Student: The target is an anti-sigma factor antagonist from Chloroflexota, with this sequence: MKIQVSELEHGIRLIVLNGKLDSGGVYAVEMDFLHHCAGERRNILVDMSNVSYVSSIGVPMLVNAARIVTGKGAKMALLNPQKNVMDVLEMVGVTGIIPVYFDLTAARRAF

The starting design is a minibinder of 90 residues: MKKKSKALIIFYEAVVEYLRFNRDRVKEYREENGEEDDEDDEELEKLLNMSDDEIRRMIKKIMDNSDDPEEFWDGYLKYLDLLYDYLERR

The predicted pose of the binder on its target:
Amino acid sequence: MKIQVSELEHGIRLIVLNGKLDSGGVYAVEMDFLHHCAGERRNILVDMSNVSYVSSIGVPMLVNAARIVTGKGAKMALLNPQKNVMDVLEMVGVTGIIPVYFDLTAARRAF
Amino acid sequence: MKKKSKALIIFYEAVVEYLRFNRDRVKEYREENGEEDDEDDEELEKLLNMSDDEIRRMIKKIMDNSDDPEEFWDGYLKYLDLLYDYLERR
Repeated sequence: MKIQVSELEHGIRLIVLNGKLDSGGVYAVEMDFLHHCAGERRNILVDMSNVSYVSSIGVPMLVNAARIVTGKGAKMALLNPQKNVMDVLEMVGVTGIIPVYFDLTAARRAF
Repeated sequence: MKKKSKALIIFYEAVVEYLRFNRDRVKEYREENGEEDDEDDEELEKLLNMSDDEIRRMIKKIMDNSDDPEEFWDGYLKYLDLLYDYLERR
């Protein structure tokens, strides 16, 4: 699991996750991921287009990050989860907590 | 296990594991830095002293008492907040 962070227009932080969010992937990336969510109040967009798998432990990591971001008065959204990942997120009710978009323009307008 | 949402039952083990993982992370940090129990933070100290089985039972109770997935996540995240607030301050 790899993480890349960049800044988009209008103060949106783009976090790109690449690989598998299994037990090993979560352990490798979680602290960096949460660090980028926790700092200053900042809108967070998580690009999941290159996340091929989310294990059950990856779900609470995403929910934890969303709670941190909204606790600071900002917003967090997911972008382009693959179908298998989207199925997992819907199954556990996370899509009711974290908005999901499949179009970058739509995601930007939601912030 | 009674159920409000079958999806959460399927993910029960991993939700338990994630909380245990972060509890152990806090315990490791305190041991490495020679920190002692903080009597003023009763809820954190209670969580840090829970056994693996106590954590499982606590999460099951939250799940059984929740009407929907959002209510479960709210109850669960309360405990993650204790752990993460501690780590963030360090």

Where do they meet?

Tutor: All the structures and binding outcomes we discuss are computed predictions, not measurements. The site is mostly helical, with a hydrophobic patch that includes target Ile57, Val59, Pro60, Val63, Met91 and Val92, and charged residues such as Glu30 and Arg67 nearby.

From binder helix 1, Ala7, Phe11 and Tyr18 rest on this patch, while Tyr18 and Arg25 make polar contacts with target Glu30. Binder helix 4 contributes Trp73, Leu77, Asp81 and Tyr84, among others. The starting design is our first reference, and any design that improves on the reference replaces it.

Student: What does Glu70Arg do in binder helix 4?

Tutor: The predicted effect is neutral, so the reference stays. Glu70 lies against target Ile97, while the arginine variant cannot be placed reliably. The contacts therefore do not explain why the charge reversal is tolerated.

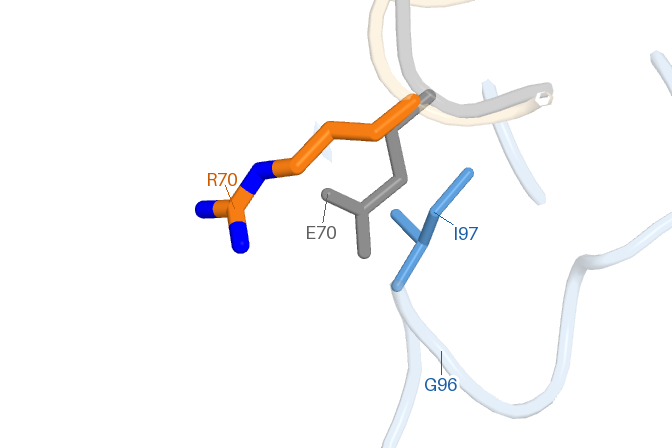
Glu70Arg near target Gly96 and Ile97, with the old side chain in gray, the new one in orange and target residues in blue. Each close-up shows one of several predicted models, with close polar atoms joined by dashes; the discussion ignores those that don't recur across predictions.

Student: And Ala14Val, in helix 1?

Tutor: Its predicted effect is negative. Ala14 touches target Ser56, and there is no dependable model of the valine's contacts. Valine branches right beside the backbone, which may suit this helical position poorly.

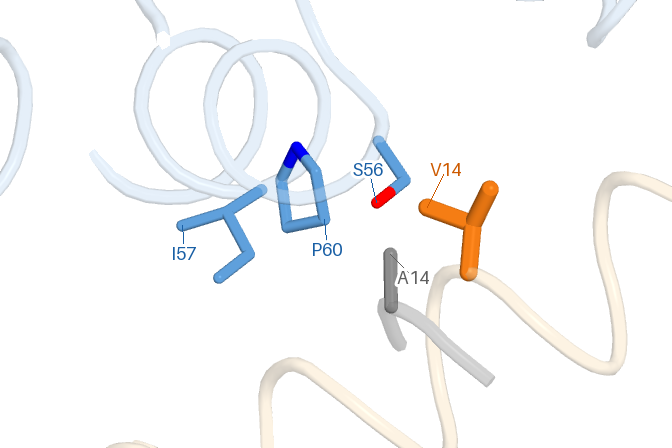
Ala14Val with target Ser56, Ile57 and Pro60.

Student: How does Asp81Gln fare in helix 4?

Tutor: It is predicted to be neutral and is not kept. The salt bridge to target Arg67 disappears, and glutamine finds no lasting partner. Elsewhere, binder Phe11 and Ala14 reach target Pro60, and binder Glu17 hydrogen-bonds to target Ser56, while Phe11 and Trp73 give up some other contacts. These changes may offset one another.

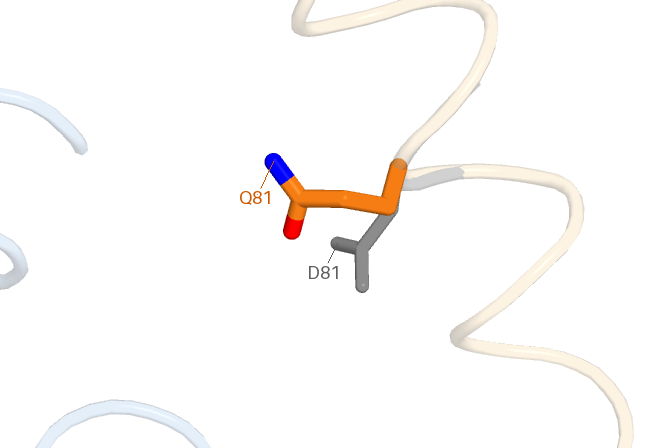
Asp81Gln, with the old binder laid onto the new pose and no target residue close enough to draw.

Student: What about Tyr18Met in helix 1?

Tutor: The predicted effect is negative. Tyr18 hydrogen-bonds to target Glu30 and nestles against Ile57, Pro60 and Met61. Methionine's placement is uncertain, but it has neither the ring nor the hydroxyl, and either loss could matter.

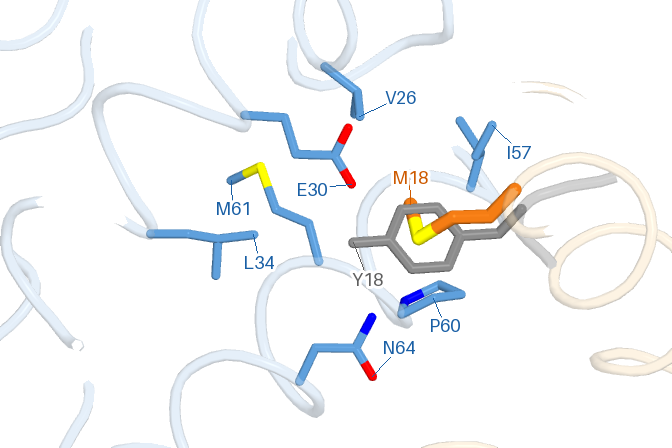
Tyr18Met among target residues including Glu30, Ile57, Pro60 and Met61.

Student: And Tyr18Ile?

Tutor: That also has a negative predicted effect, again without a trustworthy geometry. Isoleucine cannot replace the hydrogen bond to target Glu30. The two trials suggest that hydrophobicity alone is not enough here, and Tyr18 stays.

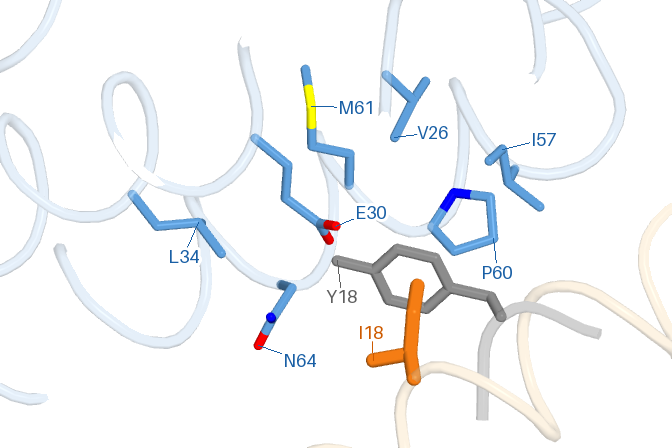
Tyr18Ile with target Glu30, Ile57, Pro60, Met61 and their neighbours.

Student: What happens with Arg25Tyr, further along helix 1?

Tutor: The predicted effect is neutral, leaving the reference unchanged. Tyrosine keeps arginine's contact with target Met31 but loses the salt bridge to Glu30. Packing also changes elsewhere: binder Ala14 reaches target Ile57, for example, and binder Tyr84 trades target Leu34 for Ala38. In this design, the bridge appears dispensable.

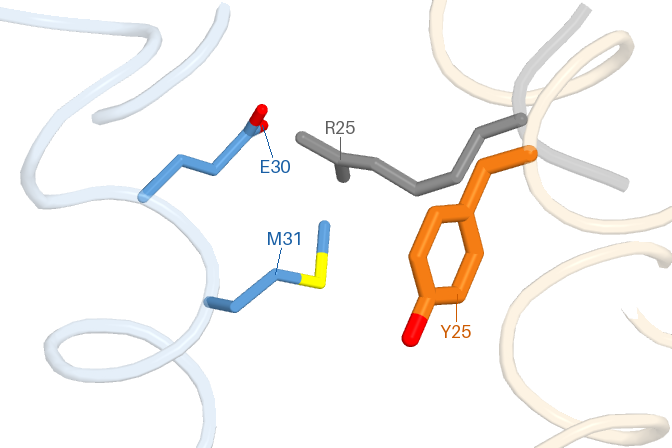
Arg25Tyr beside target Glu30 and Met31.

Student: What does Ala14Met do?

Tutor: The predicted effect is strongly positive, and this becomes the reference. Where alanine touches only target Ser56, methionine also reaches Val59, Pro60 and Val92. The binder shifts, bringing its Ile10 onto target Met91 and Val92 and its Phe11 onto target Val63, at the cost of some earlier contacts.

Since valine does harm at this position, shape seems to matter. A long, flexible, unbranched side chain can plausibly extend into the hydrophobic patch without crowding the helix.

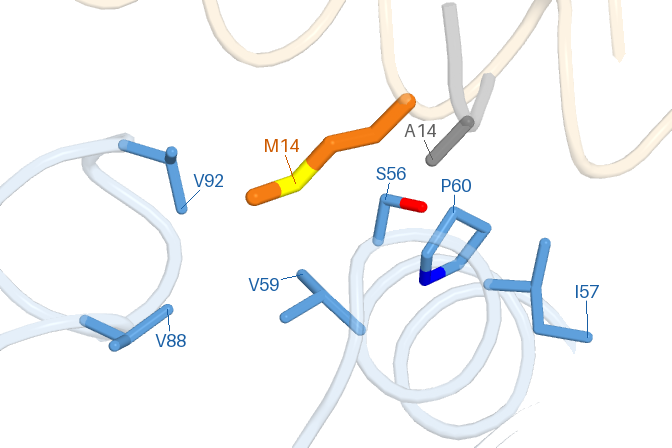
Ala14Met with target Ser56, Ile57, Val59, Pro60, Val88 and Val92.

Student: With Met14 in place, how does Ala7Glu fare in helix 1?

Tutor: It comes out neutral in the prediction, so Ala7 stays. Both side chains touch target Val92. Perhaps glutamate makes that contact with its carbon stem and leaves its charge in water.

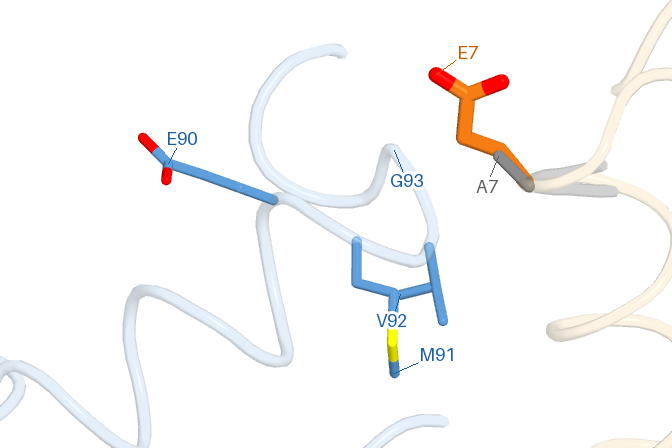
Ala7Glu near target Glu90, Met91, Val92 and Gly93.

Student: And Arg25Glu?

Tutor: Here the predicted effect is negative. Arg25 lies against target Tyr27 and Met31 and forms a salt bridge with Glu30. Glutamate retains only the Tyr27 contact and puts a negative charge near Glu30, probably turning attraction into repulsion.

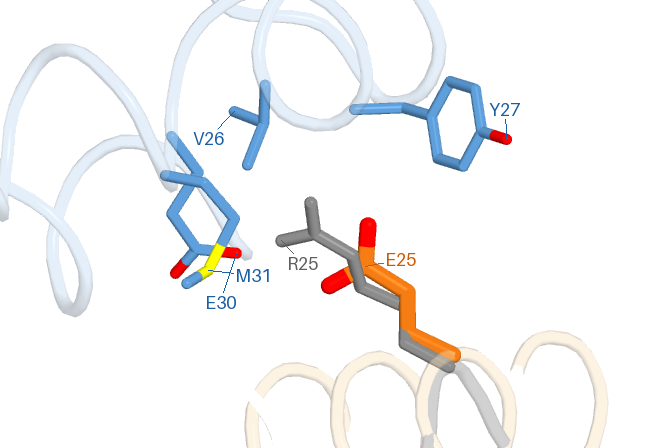
Arg25Glu with target Val26, Tyr27, Glu30 and Met31.

Student: What comes of Phe11Tyr in helix 1?

Tutor: The predicted effect is positive, so Tyr11 joins Met14 in the reference. Both rings sit on target Val59, Pro60 and Val63, and tyrosine loses the contact with Val92. No hydrogen bond to the target appears for the added hydroxyl, so the contacts leave this gain unexplained.

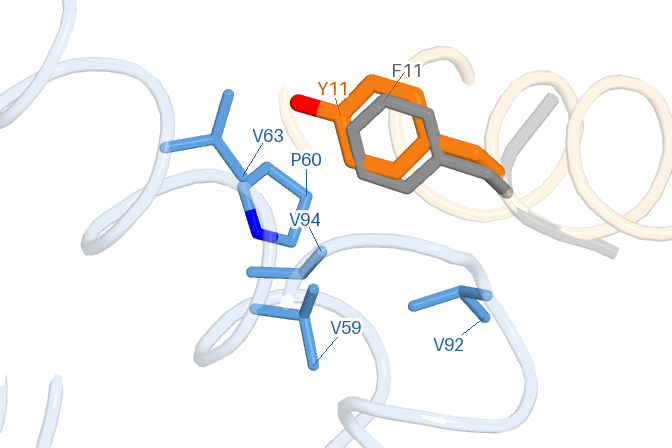
Phe11Tyr with target Val59, Pro60, Val63, Val92 and Val94.

Student: How about Leu87Tyr, near the end of helix 4?

Tutor: This mutation has a negative predicted effect. Either residue touches target Met31, and the variant even adds contacts from binder Arg25 to target Met31 and from binder Leu77 to target Arg67. Those changes do not account for the decline, but they show that more contacts need not mean a better design.

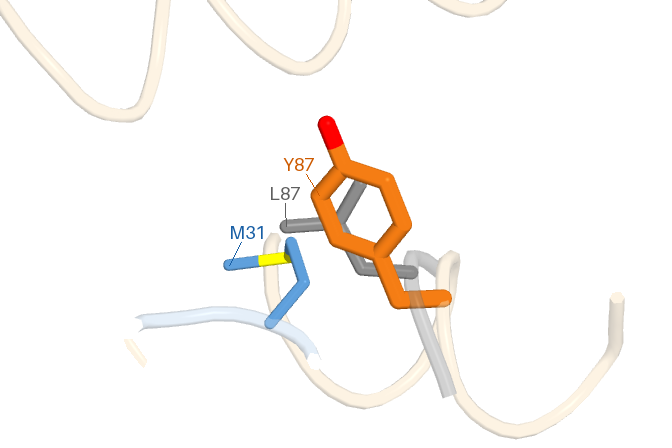
Leu87Tyr beside target Met31, with the old binder laid onto the new pose.

Student: What does Arg25Glu do now that the reference has Tyr11?

Tutor: Its predicted effect is strongly negative. In this reference, Arg25 rests on target Tyr27, hydrogen-bonds to its backbone and pairs with Glu30. The variant has no reliable placement, but a charged glutamate cannot donate that hydrogen bond and would be expected to repel target Glu30.

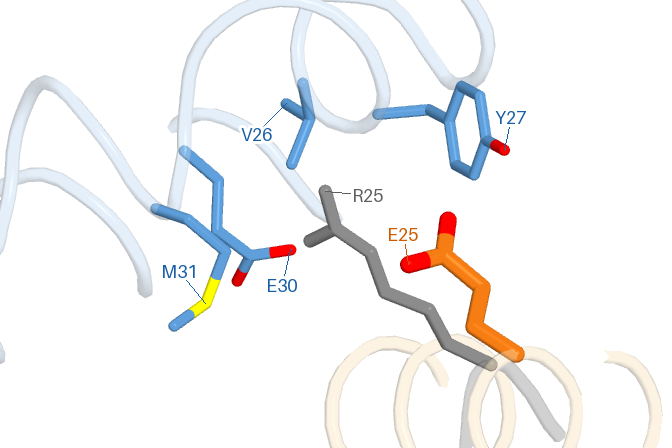
Arg25Glu shown with target Val26, Tyr27, Glu30 and Met31.

Student: And Ile10Tyr, in helix 1?

Tutor: The predicted effect is negative, so Ile10 remains. Isoleucine touches both target Met91 and Val92, whereas tyrosine touches only Met91. A compact aliphatic side chain may fit this pair better than a long, flat one.

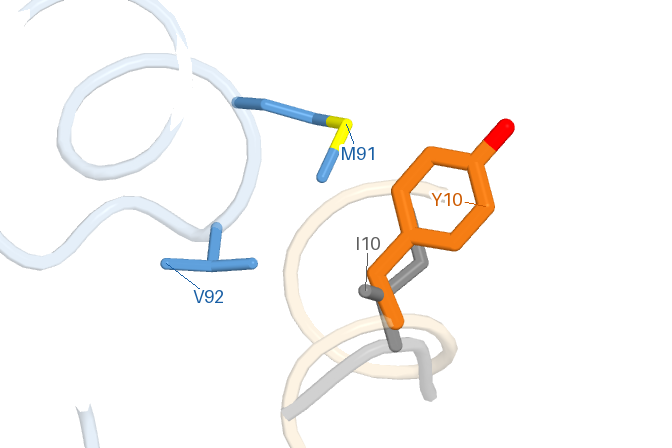
Ile10Tyr next to target Met91 and Val92.

Student: How does Arg25Tyr fare against the current reference?

Tutor: This time the predicted effect is strongly negative. Tyrosine lies against target Tyr27 and Met31 but loses both the backbone hydrogen bond and the Glu30 salt bridge. A new hydrogen bond from binder Tyr18 to target Asn64, and contact between binder Leu77 and target Arg67, do not compensate.

The same mutation is neutral in the starting design. With the binder shifted and the hydrogen bond to target Tyr27 formed, arginine seems to matter more, so tolerance in one design may not transfer to another.

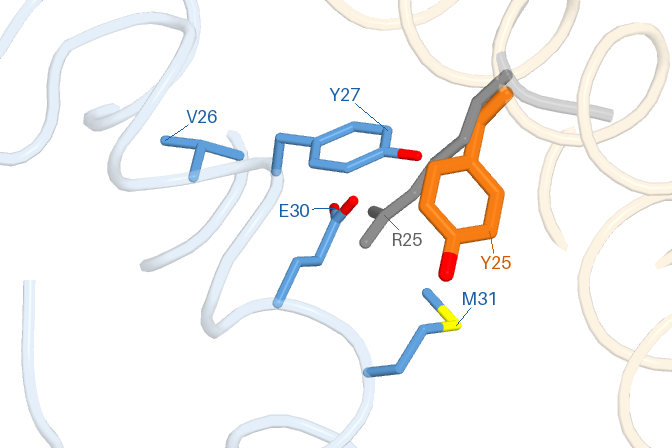
Arg25Tyr with target Val26, Tyr27, Glu30 and Met31.

Student: What happens with Trp73Ile in helix 4?

Tutor: The predicted effect is large and positive, and Ile73 enters the reference. Although tryptophan has broad contacts in the starting design, by now it touches only target Ile97. Isoleucine instead meets target Val63 and Arg67. Binder Tyr76 also gains packing and a hydrogen bond with target Asn64, and binder Leu77 reaches target Arg67. The smaller side chain may let helix 4 settle more snugly against the target helix.

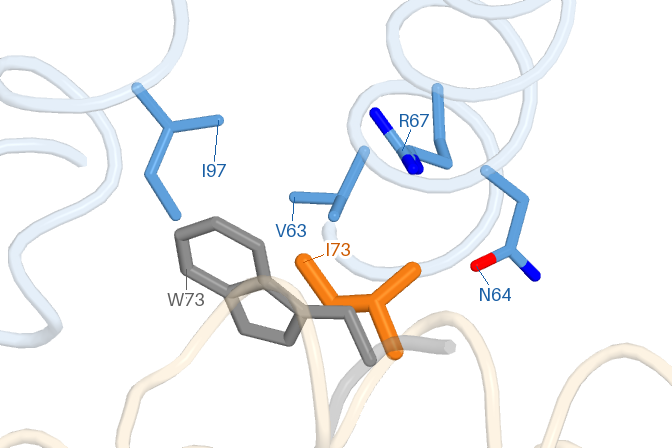
Trp73Ile with target Val63, Asn64, Arg67 and Ile97.

Student: And Tyr18Pro?

Tutor: That has a strongly negative predicted effect. It removes the side chain that hydrogen-bonds to target Glu30 and covers Ile57, Pro60 and Met61. The variant's geometry is uncertain, but proline lacks a backbone amide hydrogen and may also distort helix 1.

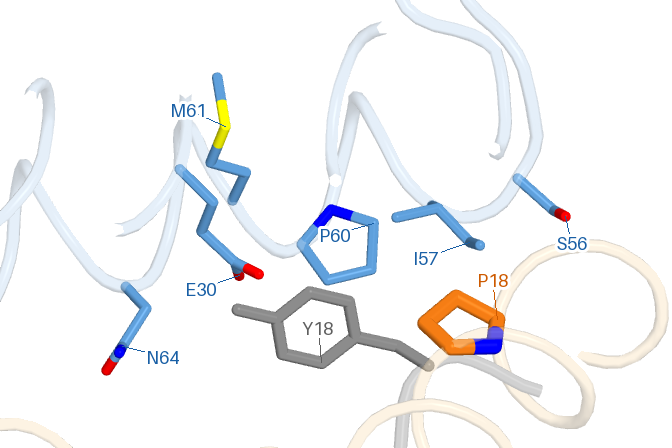
Tyr18Pro with target Glu30, Ser56, Ile57, Pro60, Met61 and Asn64.

Student: Which design is best overall?

Tutor: The one carrying Phe11Tyr/Ala14Met/Trp73Ile. It is predicted to be far better than the start, and its interface is modelled with confidence. Its sequence is: MKKKSKALIIYYEMVVEYLRFNRDRVKEYREENGEEDDEDDEELEKLLNMSDDEIRRMIKKIMDNSDDPEEFIDGYLKYLDLLYDYLERR

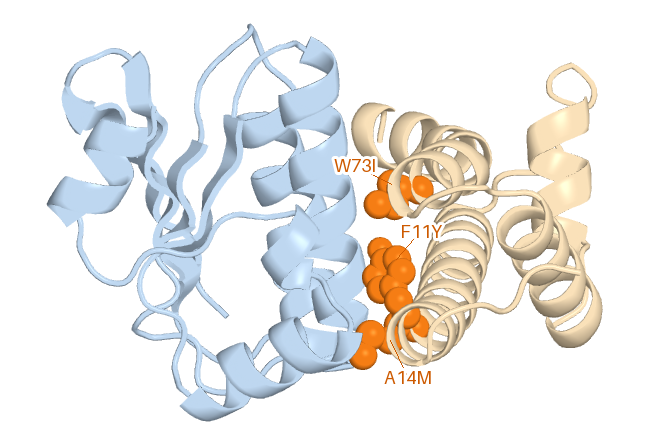
The whole final complex, with the target in pale blue, the binder in pale orange and the Phe11Tyr/Ala14Met/Trp73Ile side chains as orange spheres.

Student: So what does this target want from a binder?

Tutor: The predictions favor well-shaped cover for the target's hydrophobic patch. On the binder, that means a long, flexible methionine at 14 reaching target Val59, Pro60 and Val92, tyrosine over phenylalanine at 11, and a compact isoleucine at 10 against target Met91 and Val92. They also favor polar partners for target Glu30: binder Tyr18, with its ring and hydroxyl, and the positively charged Arg25, which also hydrogen-bonds to the backbone of target Tyr27. On helix 4, they prefer isoleucine to tryptophan at 73, with the neighbouring Tyr76 and Leu77 engaging target Asn64 and Arg67.

Binder positions 7, 70 and 81 each tolerate the one mutation tried. The predictions argue against valine at 14, tyrosine at 10 or 87, and methionine, isoleucine or especially proline at 18. At 25, they disfavor a negative charge and, once Met14 and Tyr11 are present, tyrosine as well.